# Reworking a nanobody paratope against an NTF2-like protein from Bacteroidota

The target is a nuclear transport factor 2 (NTF2) family protein from Bacteroidota, and the chain modelled here may be one domain of it. The binder is a 118-residue nanobody (VHH). Everything below, structures and binding effects alike, was computed, and nothing was measured in a laboratory.

Target sequence: MVKFACKTTCGNAPKKRFLLEFNKAFAEVVIDFMINSVSDNFEWVLVGDKSIQGKENFKAALETMKAYPSKEMILMNIITHGREAAVQGQLLLNDGSRYSFADIYTFTNAKGTEISRLVSHVIKLE

Starting nanobody: QVQLVESGGGLVQAGGSLRLSCVVSGSISSSQPMGWYRQAPGKQRELVAAINEDGDTYYVDSVKGRFTISKDNAKKTVYLQMNSLKPEDTADYFCNLVIDPLLLRFVWGQGTQVTVSS

In silico complex, binder last:
Amino acid sequence: MVKFACKTTCGNAPKKRFLLEFNKAFAEVVIDFMINSVSDNFEWVLVGDKSIQGKENFKAALETMKAYPSKEMILMNIITHGREAAVQGQLLLNDGSRYSFADIYTFTNAKGTEISRLVSHVIKLE
Amino acid sequence: QVQLVESGGGLVQAGGSLRLSCVVSGSISSSQPMGWYRQAPGKQRELVAAINEDGDTYYVDSVKGRFTISKDNAKKTVYLQMNSLKPEDTADYFCNLVIDPLLLRFVWGQGTQVTVSS
């Protein structure tokens, strides 16, 4: 199982709790939850690498990631405002590689129940 | 630079077997994770099997029990043994070397065609 920690609090903020669950689902590769959390025209931008467009391509990317499981995820900051949010954290894979990430989310509406765009800034650490 | 060359594809009857090989050339200092993918006409490229640097394997459900991925580090070669082949296995097969799995960064081969006739 993935070791999961959150170094921040959601308080009474539903969008922060949703983002916590979304990132946990990413680390555990809970595909059904991930797919149901994004819009039909969802775009995932891996800055400096590629853009993944639509639910079908997003599902294929997640299926590929099942082969490279995570060992630990730490969320450090969750910031929300209107239809936008940012999540900062680190991910340790089973192969020993560690990543720092800062992701910018855009929701389809201010309620924060569906993600339309995710822009990931990911740096591999030593 | 790192290059991957697949071989072993061809025509085979349903129920038959094929062994794919993927030779890695170039400067590689460690045993990198590798995988096999396939792409049928009009479909997306999908994972078939993967093997990590520790030799742990992963298979998609549709090939489990029929396909075996293996690795010869001395020859820098990854294999895919495909048994009990079905027409649904018809595709271009690609091997890859994993540079960065979180960023979906891979080095890809050119592919080898597998056709399974009924």

Residues are numbered sequentially along each chain, not by an antibody scheme.

The site on the target has three parts. Its strands offer a greasy surface (L46, L91, Y99, V122) with charged D49 and K50 beside it. A helical stretch contributes N57, A61, T64, M65, K66 and A67. Loop residues Y68 and D95 complete the site.

In the starting nanobody, CDR3 did most of the work. V98 and P101 rested against target Y68, D100 hydrogen-bonded to Y99, and L102 sat among F26, L91 and Y99. L103 touched V122, the backbone of L104 hydrogen-bonded to K50, R105 formed a salt bridge with D49, and F106 met T64. CDR2 added Y58, which lay against K66 and A67, while its E53 sat close to D95, a like charge. This design was the first baseline.

## V98H + L102T

The V98H + L102T mutant was predicted to be strongly deleterious, and the baseline stood. Both positions are in CDR3: V98 had covered target Y68, and L102 had filled the greasy patch of F26, L91 and Y99. The mutant had no reliable modelled placement, so its new contacts cannot be read. Threonine is smaller and more polar than leucine, which may suit that patch poorly, but the two mutations were not separated.

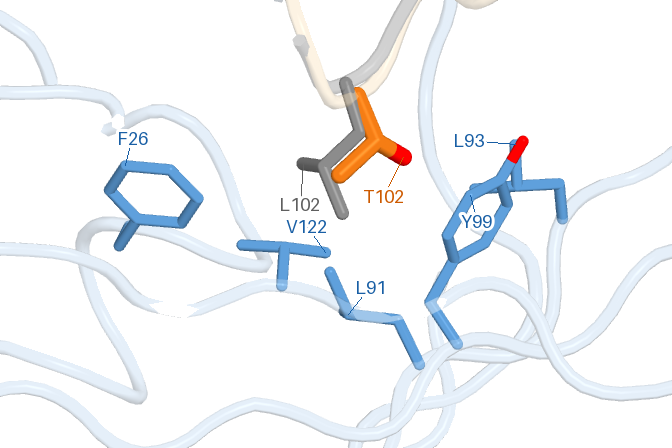
L102T in CDR3, with the old side chain in gray, the new one in orange and target residues including F26, L91 and Y99 in blue. The close-ups each come from a single predicted structure, whose polar contacts are dashed; the text follows the consensus of the predictions, so the two can differ.

## D100I + R105K

Predicted binding was much weaker for the D100I + R105K mutant, so neither mutation was kept. In CDR3, I100 still touched target Y99 but lost the hydrogen bond that D100 had made to it. K105 preserved the salt bridge with D49. L103 gained contact with L46, while L104 lost its packing against K50. The missing hydrogen bond is the likelier cause, since the charge pairing at 105 survived.

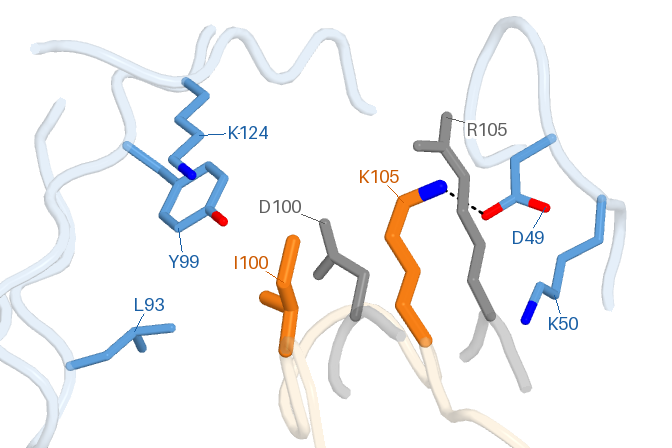
D100I and R105K in CDR3, near target residues Y99 and D49.

## A50R + Y58T + L103Q + F106Y

This four-mutation mutant was predicted to be strongly deleterious, and the baseline was unchanged. In CDR2, A50 had only grazed A67 and Y68, while Y58 had lain against K66 and A67. In CDR3, L103 had met V122 and F106 had met T64. The model could not place the mutant dependably. Glutamine's polar side chain may be a poor match for V122, though any of the four could be responsible.

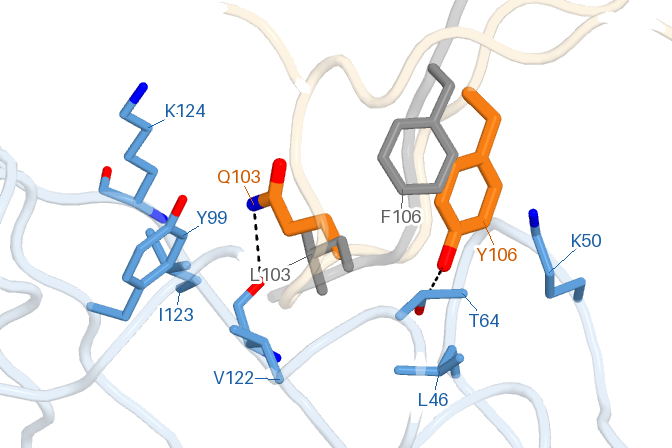
L103Q and F106Y in CDR3, near target residues V122 and T64.

## D100L

On its own, D100L was predicted to be strongly deleterious, and D100 stayed. The new leucine left target Y99 and lay against K124 instead, giving up the hydrogen bond to Y99. L103 picked up a contact with L46. With no other mutation present, the loss belongs to position 100; a plausible reason is that leucine's side chain cannot hydrogen-bond.

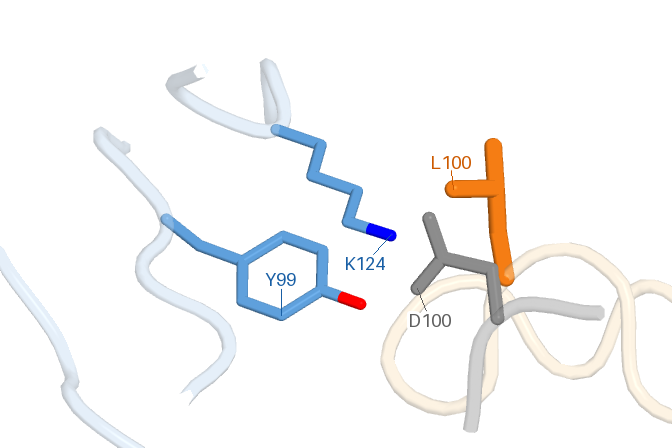
D100L in CDR3, near target residues Y99 and K124.

## Y58P + V98E + D100V + P101F

Predicted binding was far weaker for this mutant, and the baseline held. Y58 in CDR2 had covered K66 and A67; in CDR3, V98 and P101 had both rested on Y68, and D100 had bonded to Y99. No trustworthy arrangement of the mutant emerged. Valine, like leucine, cannot replace the aspartate's hydrogen bond, which may be part of the problem, but the other three mutations are equally open to suspicion.

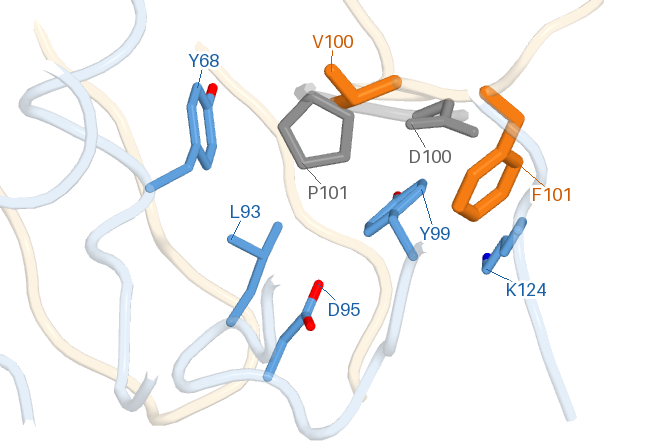
P101F and D100V in CDR3, laid onto the earlier design's pose, near target residues Y68 and Y99.

## N52P + L103R

The N52P + L103R mutant was predicted to be beneficial and became the new baseline, carrying both mutations. In CDR2, N52 had made no lasting contact with the target, whereas P52 rested on Y68. In CDR3, R103 kept the contact with V122, added one with D49, and hydrogen-bonded through its side chain to the backbone of V122. Y37, in the framework, gained a hydrogen bond to T64, and L104 reached L46. Arginine's positive charge beside acidic D49 is a reasonable explanation, but the share owed to P52 is unknown.

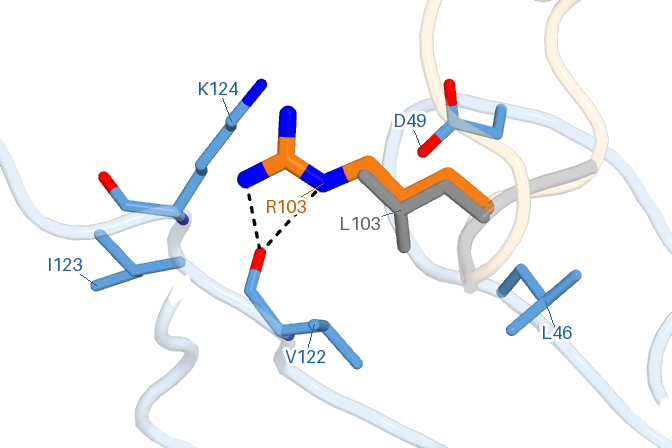
L103R in CDR3, near target residues D49 and V122.

## Y58A + L102T

The Y58A + L102T mutant was predicted to be strongly deleterious, so Y58 and L102 remained. Y58 had covered target K66 and A67 from CDR2. L102, in CDR3, now touched V122 as well as F26, L91 and Y99. The mutant's own interface could not be modelled with confidence. Both replacements are smaller, and lost contact area may explain the drop; which one mattered more is unresolved.

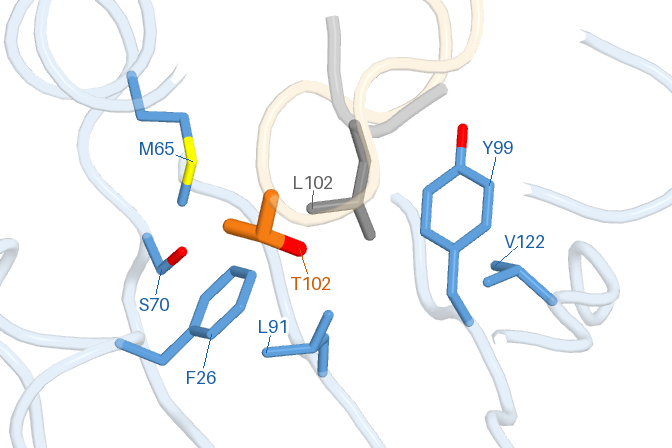
L102T in CDR3, near target residues F26, L91, Y99 and V122.

## M34D + A50L + V98W + R103F

Predicted binding was much weaker with these four mutations, and none was adopted. M34 in CDR1 had only brushed Y68, and A50 in CDR2 had lightly touched A67 and Y68. In CDR3, V98 had rested on Y68, while R103 had met D49 and V122. The modelled placement was unreliable. Phenylalanine lacks the charge that R103 held near D49, a possible contributor among several.

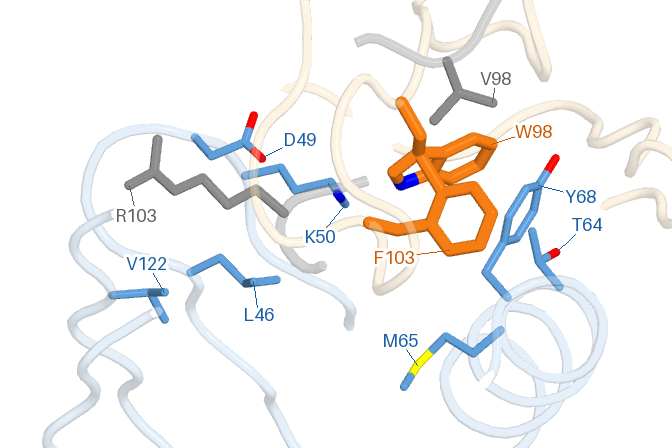
R103F and V98W in CDR3, near target residues D49, V122 and Y68.

## P33Q + P52V + Y58N + L102F

This mutant was predicted to be strongly deleterious, leaving the baseline in place. P33 in CDR1 had made slight contact with Y68, and P52 in CDR2 had rested on the same residue. Y58 had covered K66 and A67, and L102 had sat among F26, L91, Y99 and V122. No dependable new contacts were available. Phenylalanine is larger than leucine and may crowd the space at 102, but the mutations came together.

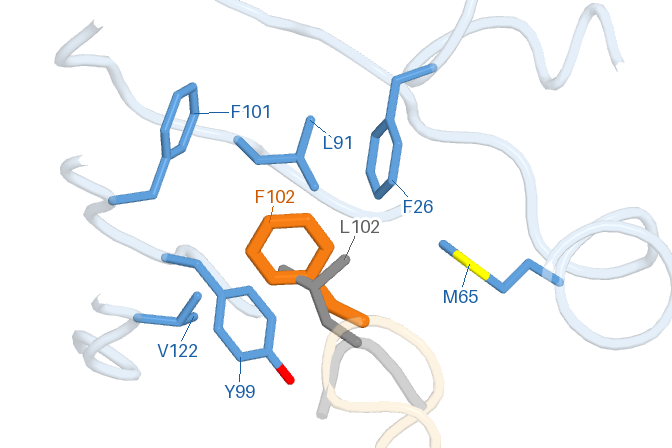
L102F in CDR3, near target residues F26, L91, Y99 and V122.

## V98L + R103E + L104I + F106Q

All four mutations fell in CDR3, and together they were predicted to be strongly deleterious; the baseline did not change. V98 had met Y68, R103 had met D49 and V122, and F106 had met T64. L104 had touched L46, K50, T64 and M65 while its backbone hydrogen-bonded to K50. The mutant could not be placed with confidence. Reversing the charge at 103 would set an acid near acidic D49, a likely source of repulsion, though not a proven sole cause.

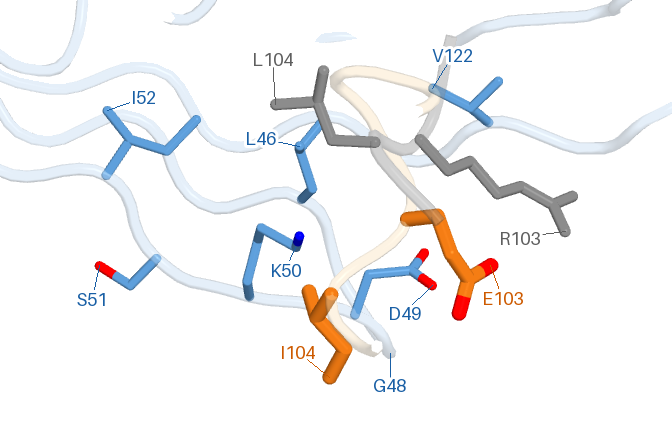
L104I and R103E in CDR3, laid onto the earlier design's pose, near target residues L46, D49, K50 and V122.

## A50W

The single mutation A50W was predicted to be strongly deleterious, so A50 was retained. This CDR2 alanine had made only light contact with target A67 and Y68. The model gave no firm placement for tryptophan. Because nothing else changed, the loss can be assigned to this position, and the simplest inference is that the side chain was too bulky for the space.

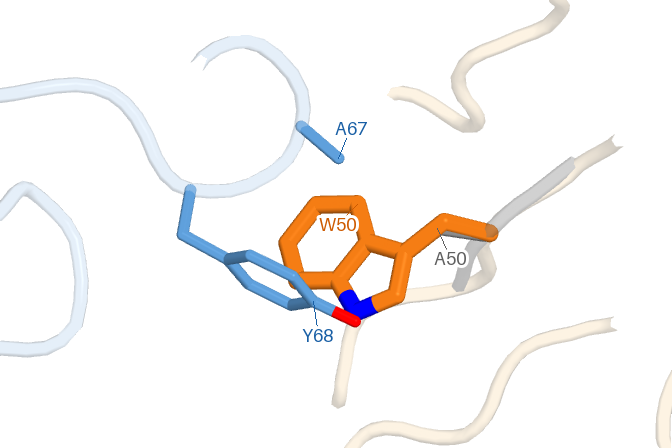
A50W in CDR2, laid onto the earlier design's pose, near target residues A67 and Y68.

## D54G

D54G was predicted to be neutral, and the baseline kept D54. This CDR2 aspartate had rested against target D95; glycine made no lasting contact there. The lost contact evidently mattered little to the prediction, perhaps because it had brought two acidic residues together.

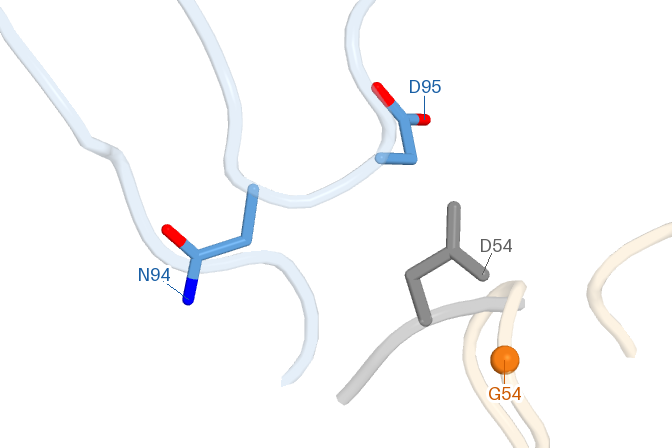
D54G in CDR2, near target residues N94 and D95.

## V98L + D100L + L104Y + R105S

The prediction for this CDR3 mutant was strongly deleterious, and the baseline stood. The nanobody settled in a different pose. L98 moved from Y68 to A60, A61 and T64, and L100 left Y99 for W44 and L46. Y104 found no lasting contact. S105 hydrogen-bonded to D49 but could not keep the salt bridge. Losing that charge pairing may have hurt, yet the changed pose prevents blame from being assigned to one mutation.

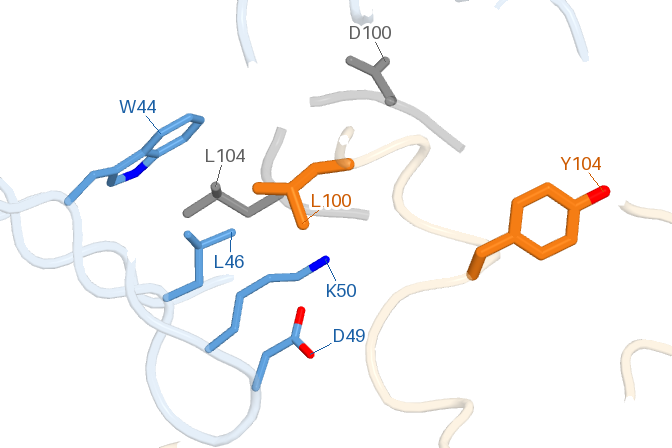
L104Y and D100L in CDR3, with the old binder laid onto the new pose, near target residues W44, L46 and K50.

## Y58F + V98L + L102H + F106Y

Predicted binding was far weaker for this mutant, and all four original residues stayed. Y58 had covered K66 and A67, V98 had met Y68, L102 had filled the greasy patch, and F106 had touched T64. The mutant lacked a credible modelled interface. Histidine is more polar than leucine and may fit poorly among F26, L91 and V122, but its effect was not isolated.

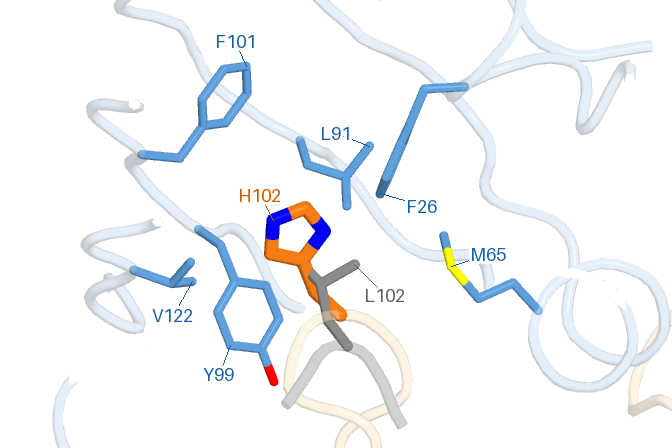
L102H in CDR3, near target residues F26, L91, Y99 and V122.

## D54K + Y58R

The D54K + Y58R mutant was predicted to be strongly deleterious, and the baseline kept both CDR2 residues. K54 only skimmed D95. R58 still covered K66 and A67, and its side chain hydrogen-bonded to the backbone of K66. P52 lost its contact with Y68. Contacts alone do not account for so large a drop; placing arginine beside positively charged K66 is one possible penalty.

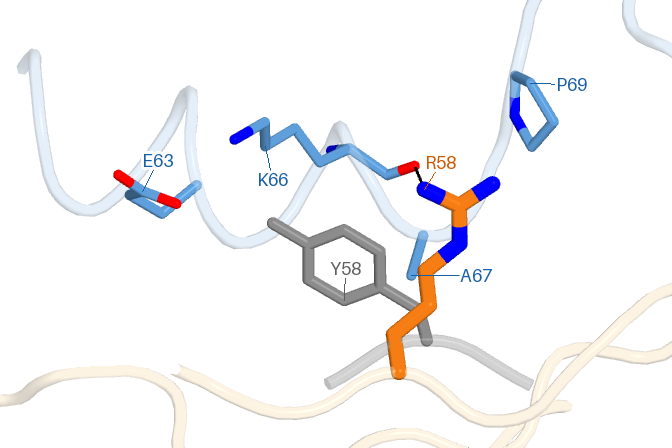
Y58R in CDR2, near target residues E63, K66 and A67.

## L102I

L102I alone was predicted to be beneficial, and I102 joined the baseline. In CDR3, the isoleucine kept L91 and Y99, gained L93, and gave up F26 and V122. L104 also lost its contact with T64. The contact changes do not clearly explain the gain. Isoleucine is as greasy as leucine but differently shaped, so a better fit is a tentative inference.

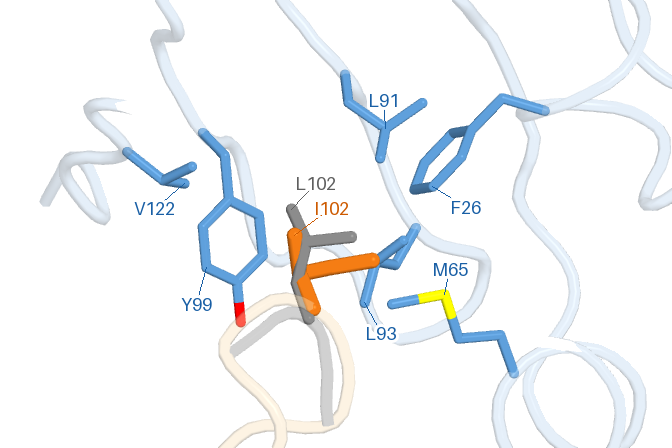
L102I in CDR3, near target residues L91, L93 and Y99.

## P33H + M34A + D56S + I99L

Predicted binding was stronger for this mutant, and all four mutations entered the baseline. In CDR1, H33 kept the contact with Y68 and added a hydrogen bond to D95, while A34 brushed Y68 much as M34 had. In CDR2, position 56 touched nothing lasting before or after. In CDR3, L99 lightly met K124, where I99 had made no lasting contact. E53 was no longer close to D95. The new polar contact with acidic D95 may have helped, but the mutations were never separated.

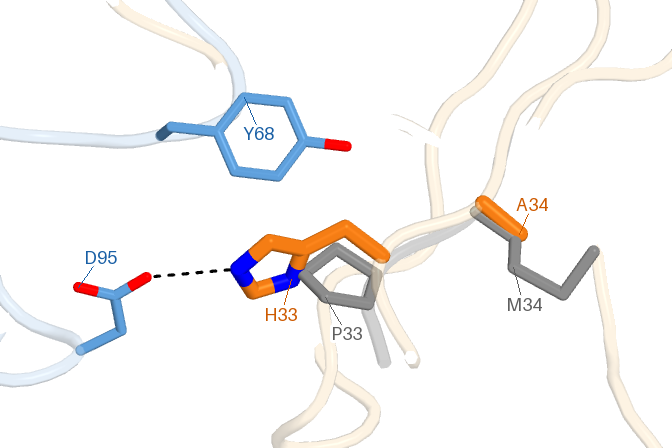
P33H and M34A in CDR1, near target residues Y68 and D95.

## D100P

D100P was predicted to be strongly deleterious, so D100 remained. The aspartate had both touched target Y99 and hydrogen-bonded to it. The mutant had no secure placement. As a single mutation it pins the loss to position 100, and proline's side chain, like leucine's, cannot supply the missing hydrogen bond.

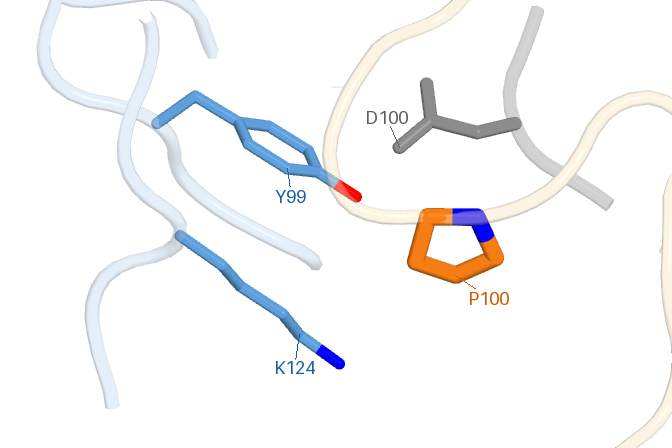
D100P in CDR3, near target residues Y99 and K124.

## The final design

The last baseline was the overall best, with predicted binding far stronger than the starting nanobody's. It carried P33H, M34A, N52P, D56S, I99L, L102I and L103R.

Final nanobody: QVQLVESGGGLVQAGGSLRLSCVVSGSISSSQHAGWYRQAPGKQRELVAAIPEDGSTYYVDSVKGRFTISKDNAKKTVYLQMNSLKPEDTADYFCNLVLDPIRLRFVWGQGTQVTVSS

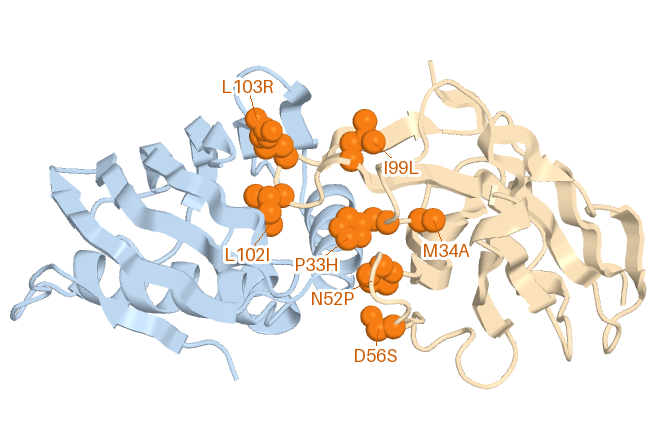
The whole final complex, with the target in pale blue, the binder in pale orange and the side chains that differ from the start as orange spheres.

## What this target wants from a binder

The predictions favor a CDR3 that combines greasy and charged contacts. Position 100 is the clearest case: keep the aspartate that hydrogen-bonds to target Y99. Leucine and proline each failed there alone, and isoleucine and valine fared no better in combinations.

Position 102 needs a greasy, aliphatic side chain against L91, L93 and Y99. Isoleucine was favored over leucine, while mutants with threonine, phenylalanine or histidine all did badly, always alongside other mutations. At 103, arginine near V122 and D49 looks favorable, although it arrived with N52P; glutamine, phenylalanine and glutamate appeared only in losing combinations. Keeping R105 for its salt bridge with D49 is sensible, but that position was never tested alone.

Around the edge, A50 should stay small, since tryptophan alone was heavily penalized. Y58, which in the final model also hydrogen-bonds to E63, is best left as tyrosine: every mutant that replaced it lost, though none isolated it. The same caution covers V98, P101, L104 and F106. Proline at 52 and histidine at 33 both meet Y68, and H33 also reaches D95; each came in a favorable group, so their separate value remains open. Position 54 tolerated glycine and seems the freest place to explore.